Researcher: The target is the ribosomal RNA adenine methylase transferase N-terminal domain-containing protein from Alphaproteobacteria.

Target sequence: MSAVVHITPREAPGGVPPRMLERLTEAAFGQRRKMLRQSLKGVPGAVEALETLGIDPQRRAETLSVADFVELARALGK

Starting minibinder: MHVYSFDADLGKDERLARRLRRALEDLAERIRKPGLEVRIEGFINSKGNYVLRVITTGKDEADAFMLYFMLRNFAKAFLQ

Backbone model:
Amino acid sequence: MSAVVHITPREAPGGVPPRMLERLTEAAFGQRRKMLRQSLKGVPGAVEALETLGIDPQRRAETLSVADFVELARALGK
Amino acid sequence: MHVYSFDADLGKDERLARRLRRALEDLAERIRKPGLEVRIEGFINSKGNYVLRVITTGKDEADAFMLYFMLRNFAKAFLQ
Repeated sequence: MSAVVHITPREAPGGVPPRMLERLTEAAFGQRRKMLRQSLKGVPGAVEALETLGIDPQRRAETLSVADFVELARALGK
Repeated sequence: MHVYSFDADLGKDERLARRLRRALEDLAERIRKPGLEVRIEGFINSKGNYVLRVITTGKDEADAFMLYFMLRNFAKAFLQ
């Protein structure tokens, strides 16, 4: 039996809505081995933002840096 | 400093716990940067279950929060 237990309260990070961060990472990581174009297709504007930021949409989420995800979230939260 | 954490309870499955720990360590190493730290602690809880506790600490709140969600959602997908 396996489980993930969430204990951390939500906070509003500077300049990025918490809901956007959660949605983005849930989509990006929730489909194992999927490229970002596929995993983020349900997040409006996300694939376009990847292209604007110069991030290859054929990459998988685990290859991106924290900075990449923060910038992506900022672009989507505008 | 901003701190976020989650626990992953792997039950009696020590091999799954070791595999997940290694996968999380590999991911954390690729995305670590100055002012942003990850600590992964393995322990056995009072029920005799293998638990991984993942703790992100960051000078920048958005960084710590983002890394926390990245690792948490990676772990969820790993266990499906």

Modeller: The structures and binding effects are all predictions, so they may be mistaken.

Researcher: What does D7M do in the binder's first strand?

Modeller: It is predicted to be harmful, so the start remains the working design. Asp7 makes a backbone hydrogen bond with the target's Val5, while the methionine variant has no reliable placement on the target. Methionine has the same backbone groups, so that bond alone doesn't explain the loss.

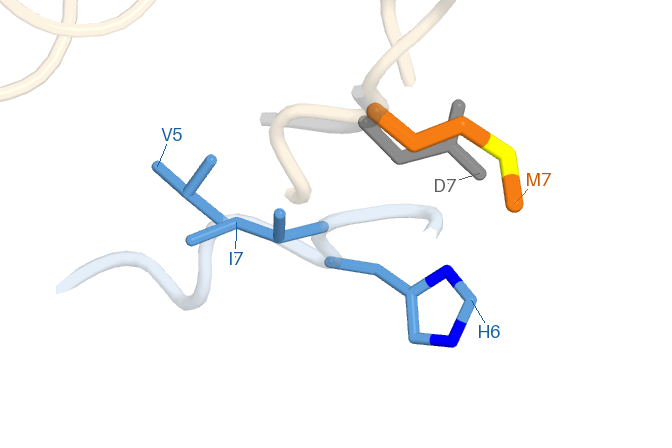
D7M beside target Val5, His6 and Ile7, with the old side chain gray, the new one orange and the target's residues blue. Here and below, any dashes link polar atoms that lie close in one sampled model; the discussion ignores those that don't recur across predictions.

Researcher: And L27H in the first helix, together with Q80Y at the binder's tail?

Modeller: The pair comes out behind in the prediction and is dropped. Leu27 rests against the target's Glu62, and Gln80 has no lasting contact. With both changed, the binding arrangement becomes uncertain. Polar histidine may be a poor substitute for leucine, but either change could be responsible.

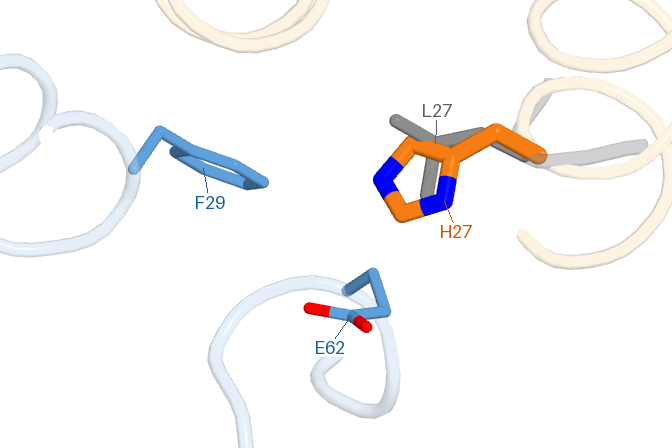
L27H near target Phe29 and Glu62, with the variant laid onto the earlier design's pose.

Researcher: What about A62L, in the second helix?

Modeller: That is a large predicted gain, and it enters the working design. Ala62 reaches only the target's Pro13, whereas leucine also meets Val16, Leu21 and Val70. It probably fills a hydrophobic hollow that alanine's methyl group leaves open. Binder Ala77 loses contact with target Arg32, apparently an affordable cost.

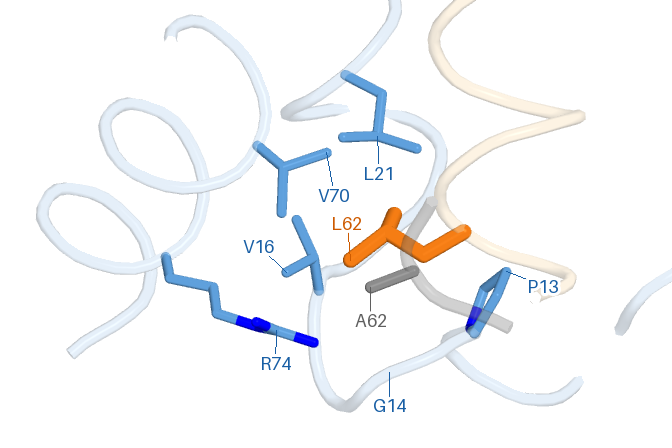
A62L among target Pro13, Val16, Leu21 and Val70.

Researcher: How does F69W fare, further along that helix?

Modeller: Predicted binding is sharply reduced, so phenylalanine stays. The binder's Phe69 lies against Leu21, Glu22 and Thr25 on a target helix, and with tryptophan no dependable complex emerges. The larger double ring may not fit there.

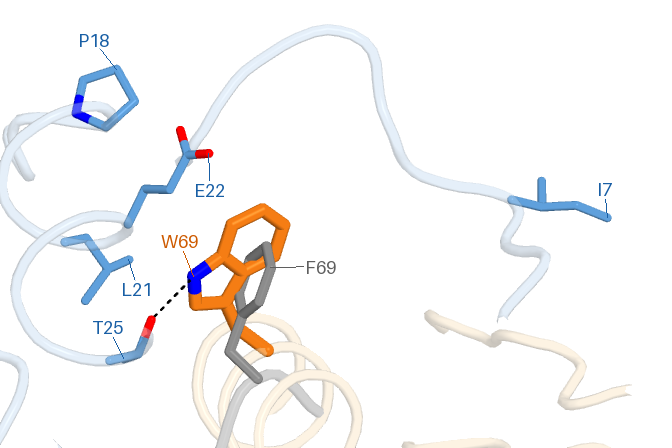
F69W beside target Leu21, Glu22 and Thr25.

Researcher: What happens with R30F, in the first helix?

Modeller: It is computed to be strongly unfavorable and is set aside. Arg30 only grazes the target's Glu62, yet the variant cannot be placed with confidence. Losing a positive charge near that acid may matter, though so faint a contact hardly explains the size of the effect.

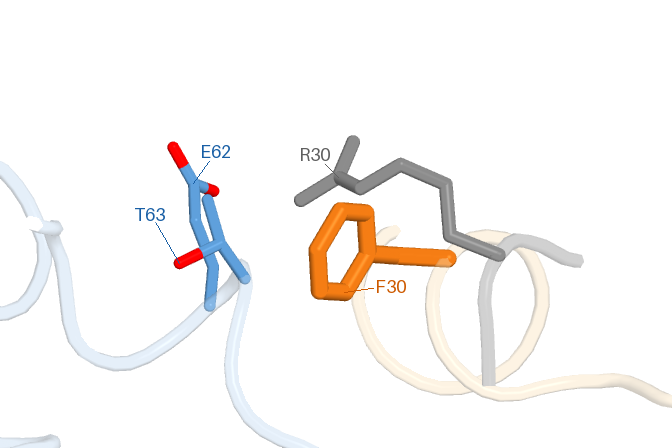
R30F near target Glu62 and Thr63.

Researcher: And D63Y, in the second helix?

Modeller: Predicted binding is improved, and the change is kept. Asp63 touches the target's Val66; tyrosine holds that contact and extends to Ala67 and Val70. An aromatic ring likely suits this nonpolar patch better than a carboxylate, which is costly to pull away from water.

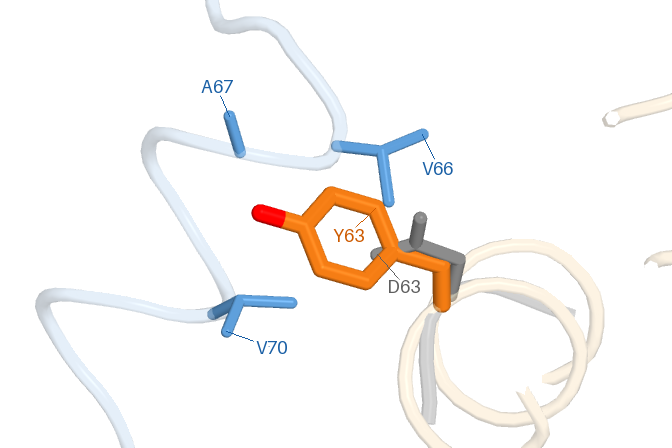
D63Y against target Val66, Ala67 and Val70.

Researcher: What does M66L do, a turn further on?

Modeller: It brings a large predicted loss, so Met66 stays. Methionine contacts the target's Leu21, Val66, Phe69 and Val70. Leucine keeps all but Leu21, and binder Tyr68 also parts from target His6. Both side chains are hydrophobic, so methionine's longer, flexible reach between the target's helices seems to be what counts.

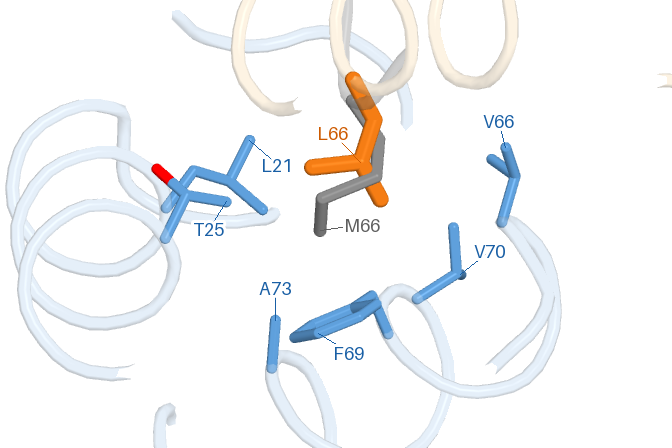
M66L among target Leu21, Val66, Phe69 and Val70.

Researcher: Suppose L62F and R72L are made together in that helix?

Modeller: They come out far behind in the prediction, and neither is kept. Phe62 retains leucine's partners and adds target Arg74, while binder Phe65 loses target Pro18. At position 72, a salt bridge to target Glu22 gives way to leucine touching target His6. Crowding by the ring or the missing charge pair could be at fault; this step cannot separate them.

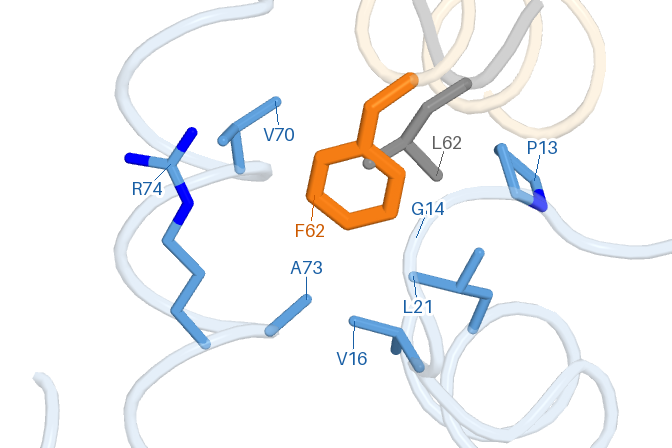
L62F among target Pro13, Val16, Leu21, Val70 and Arg74.

Researcher: How about M70Y, also in the second helix?

Modeller: It is predicted to be very harmful and is discarded. Met70 nestles against the target's Phe29, Val66 and Phe69. Tyrosine gives up Val66 and forms hydrogen bonds to the backbone of target Glu62 and Leu64. Elsewhere, binder Asn73 gains target Phe29, while binder Tyr68 and Ala77 lose target His6 and Gly30, respectively. The new hydrogen bonds apparently cannot repay a poorer nonpolar fit.

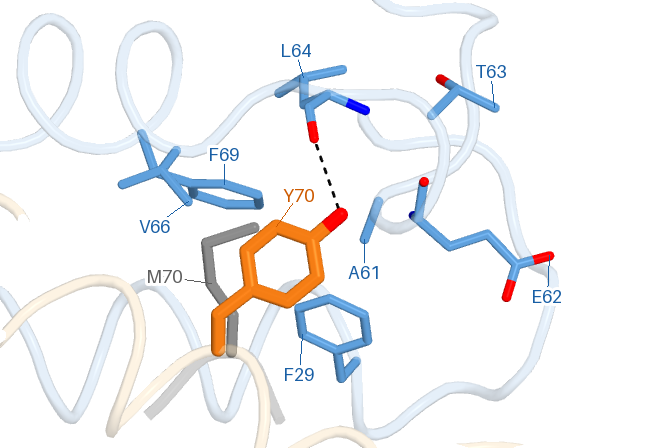
M70Y with target Phe29, Glu62, Leu64, Val66 and Phe69.

Researcher: What of L10F, in the first strand?

Modeller: Predicted binding is essentially unchanged, and the working design keeps Leu10. Neither side chain engages the target consistently, which is probably why the swap matters so little.

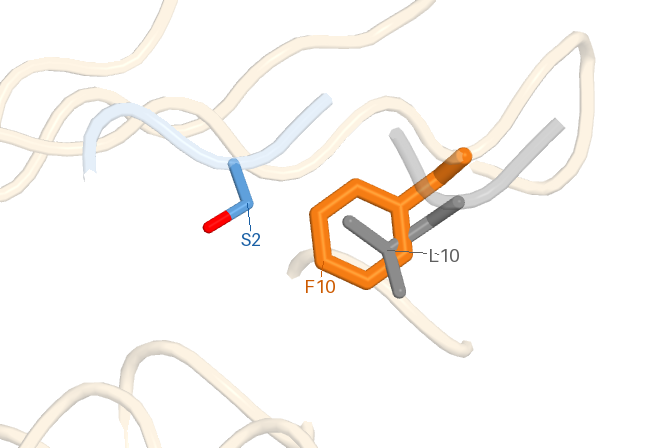
L10F near target Ser2.

Researcher: And L36W, in the second strand?

Modeller: A large predicted loss, so it goes no further. Leu36 sits against the target's Val66, but tryptophan finds no stable contact. Its bulk may keep it out of the space leucine occupies.

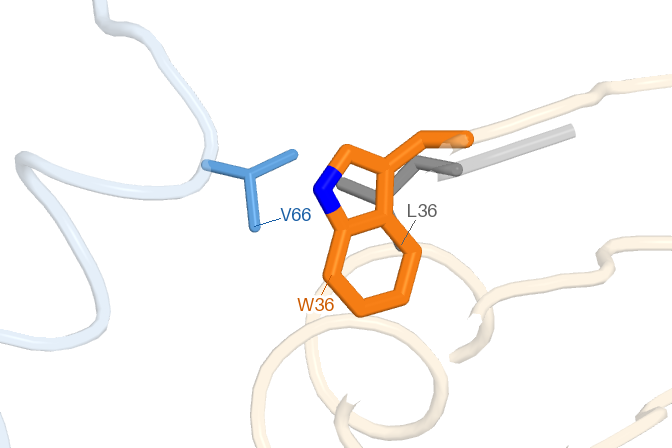
L36W near target Val66.

Researcher: What does K33Q do, in the loop after the first helix?

Modeller: It is computed to be favorable and joins the working design. Lys33 has no persistent partner, while glutamine just brushes the target's Val66 and Ala67; binder Tyr68 loses target His6. Removing a charge beside a nonpolar patch may help, but these contacts explain little.

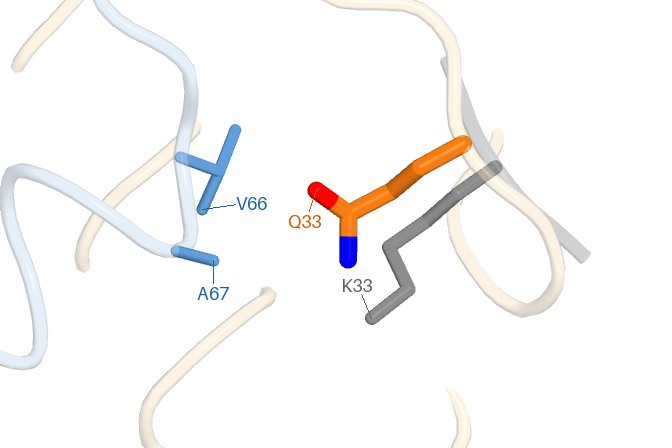
K33Q near target Val66 and Ala67.

Researcher: Back in the second strand, how does L36Y do?

Modeller: It comes out far behind in the prediction, and Leu36 stays. Like tryptophan, tyrosine loses the contact with target Val66. Binder Met66 also loses target Leu21, although binder Phe74 gains target Arg32. Both results at this position suggest it has little room for a large ring.

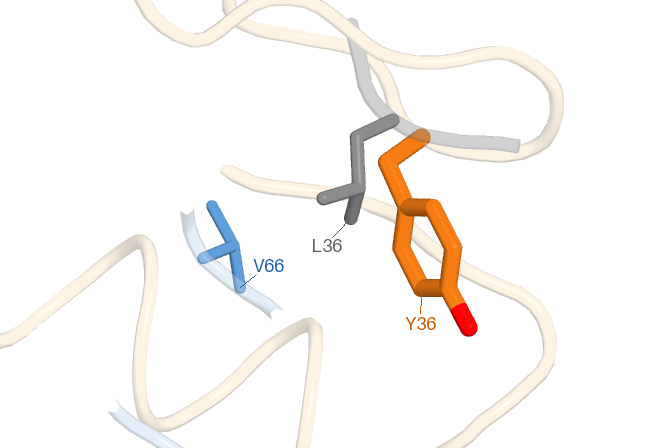
L36Y near target Val66.

Researcher: What about N73V, in the second helix?

Modeller: Predicted binding is greatly reduced, so Asn73 is retained. Asparagine touches the target's Thr25 and Glu26 and hydrogen-bonds to Thr25. Valine touches both, plus Phe29, but its side chain cannot form that bond. The binder also shifts: its first strand gains backbone bonds to target Val4 and His6, its Phe65 trades target Pro18 for Pro13, and its Leu27 and Arg30 leave target Glu62, breaking a salt bridge. The asparagine's bond may help hold the helix in register.

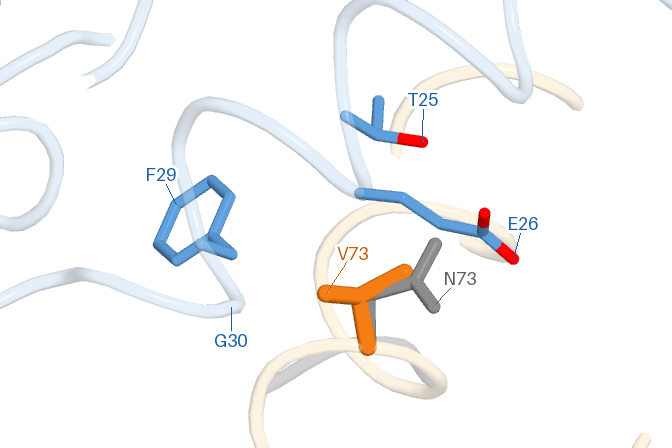
N73V beside target Thr25, Glu26 and Phe29, with the old binder laid onto the new pose.

Researcher: And E61R, near the start of that helix?

Modeller: It is predicted to be harmless but no gain, so Glu61 stays. Glutamate forms a salt bridge with the target's Arg10 and touches Pro13. Arginine keeps only Pro13, while binder Ala77 regains target Arg32. That salt bridge seems dispensable, or its loss is offset.

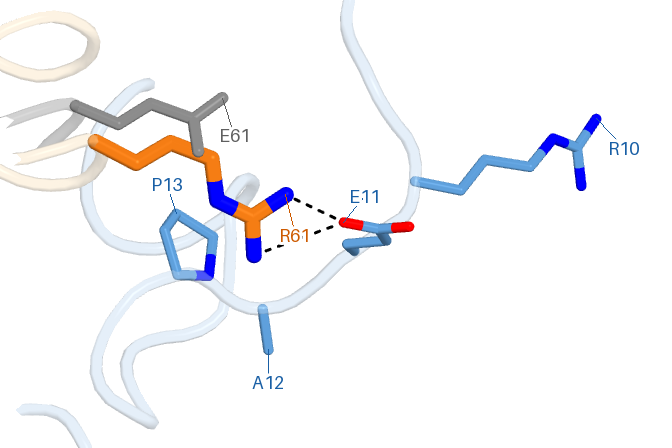
E61R near target Arg10 and Pro13.

Researcher: What do F65L and F69Y do together, in the same helix?

Modeller: They come out ahead in the prediction, and both are kept. Leu65 preserves phenylalanine's contacts with target Pro18 and Leu21 and adds Pro9. Tyr69 meets target Leu21, Glu22 and Thr25, just as phenylalanine does. Leucine may fit better between the prolines, or tyrosine's hydroxyl may suit its partly polar surroundings, but neither change can be credited alone.

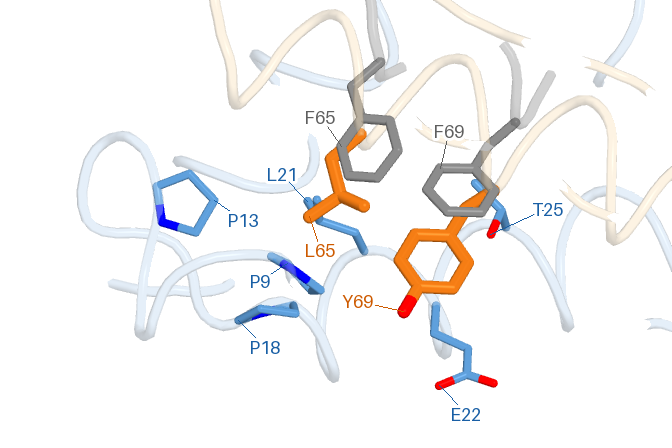
F65L and F69Y with target Pro9, Pro18, Leu21, Glu22 and Thr25.

Researcher: Which design is best overall?

Modeller: The one carrying K33Q, A62L, D63Y, F65L and F69Y. Its predicted binding is far better than the start's, and its interface is modelled with confidence.

Its sequence: MHVYSFDADLGKDERLARRLRRALEDLAERIRQPGLEVRIEGFINSKGNYVLRVITTGKDELYALMLYYMLRNFAKAFLQ

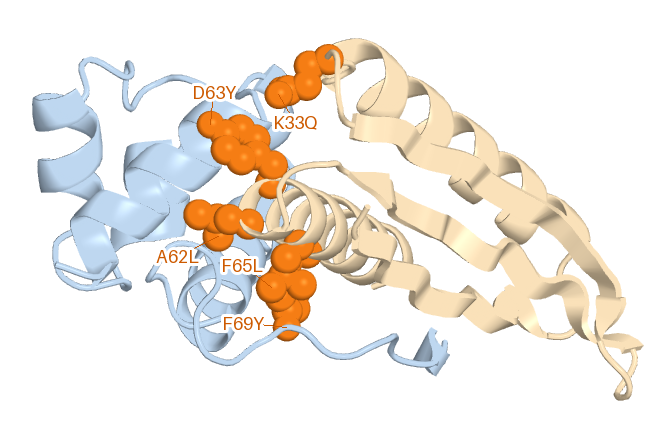
The whole final complex, with the target pale blue, the binder pale orange and the side chains that differ from the start as orange spheres.

Researcher: So what does this target want from a binder?

Modeller: The predictions favor a helix that covers the target's nonpolar surface around Pro13, Val16, Leu21, Phe29, Val66, Phe69 and Val70. On the binder, that means leucine at 62 to fill space, tyrosine rather than aspartate at 63, and flexible methionines at 66 and 70, with Leu65 and Tyr69 favored as a pair. Beside the helix, they favor a compact leucine at 36 and neutral glutamine at 33.

Among polar contacts, they favor keeping binder Asn73 bonded to target Thr25 and binder Arg30 near target Glu62. Binder Leu27 and the salt bridge from binder Arg72 to target Glu22 may matter too, though neither is changed alone. The changes to avoid are large rings at binder positions 30, 36 and 70, tryptophan at 69, leucine at 66, valine at 73 and methionine at 7. Added bulk is predicted to help where a small side chain leaves nonpolar surface uncovered, and tends to hurt where the fit already appears close.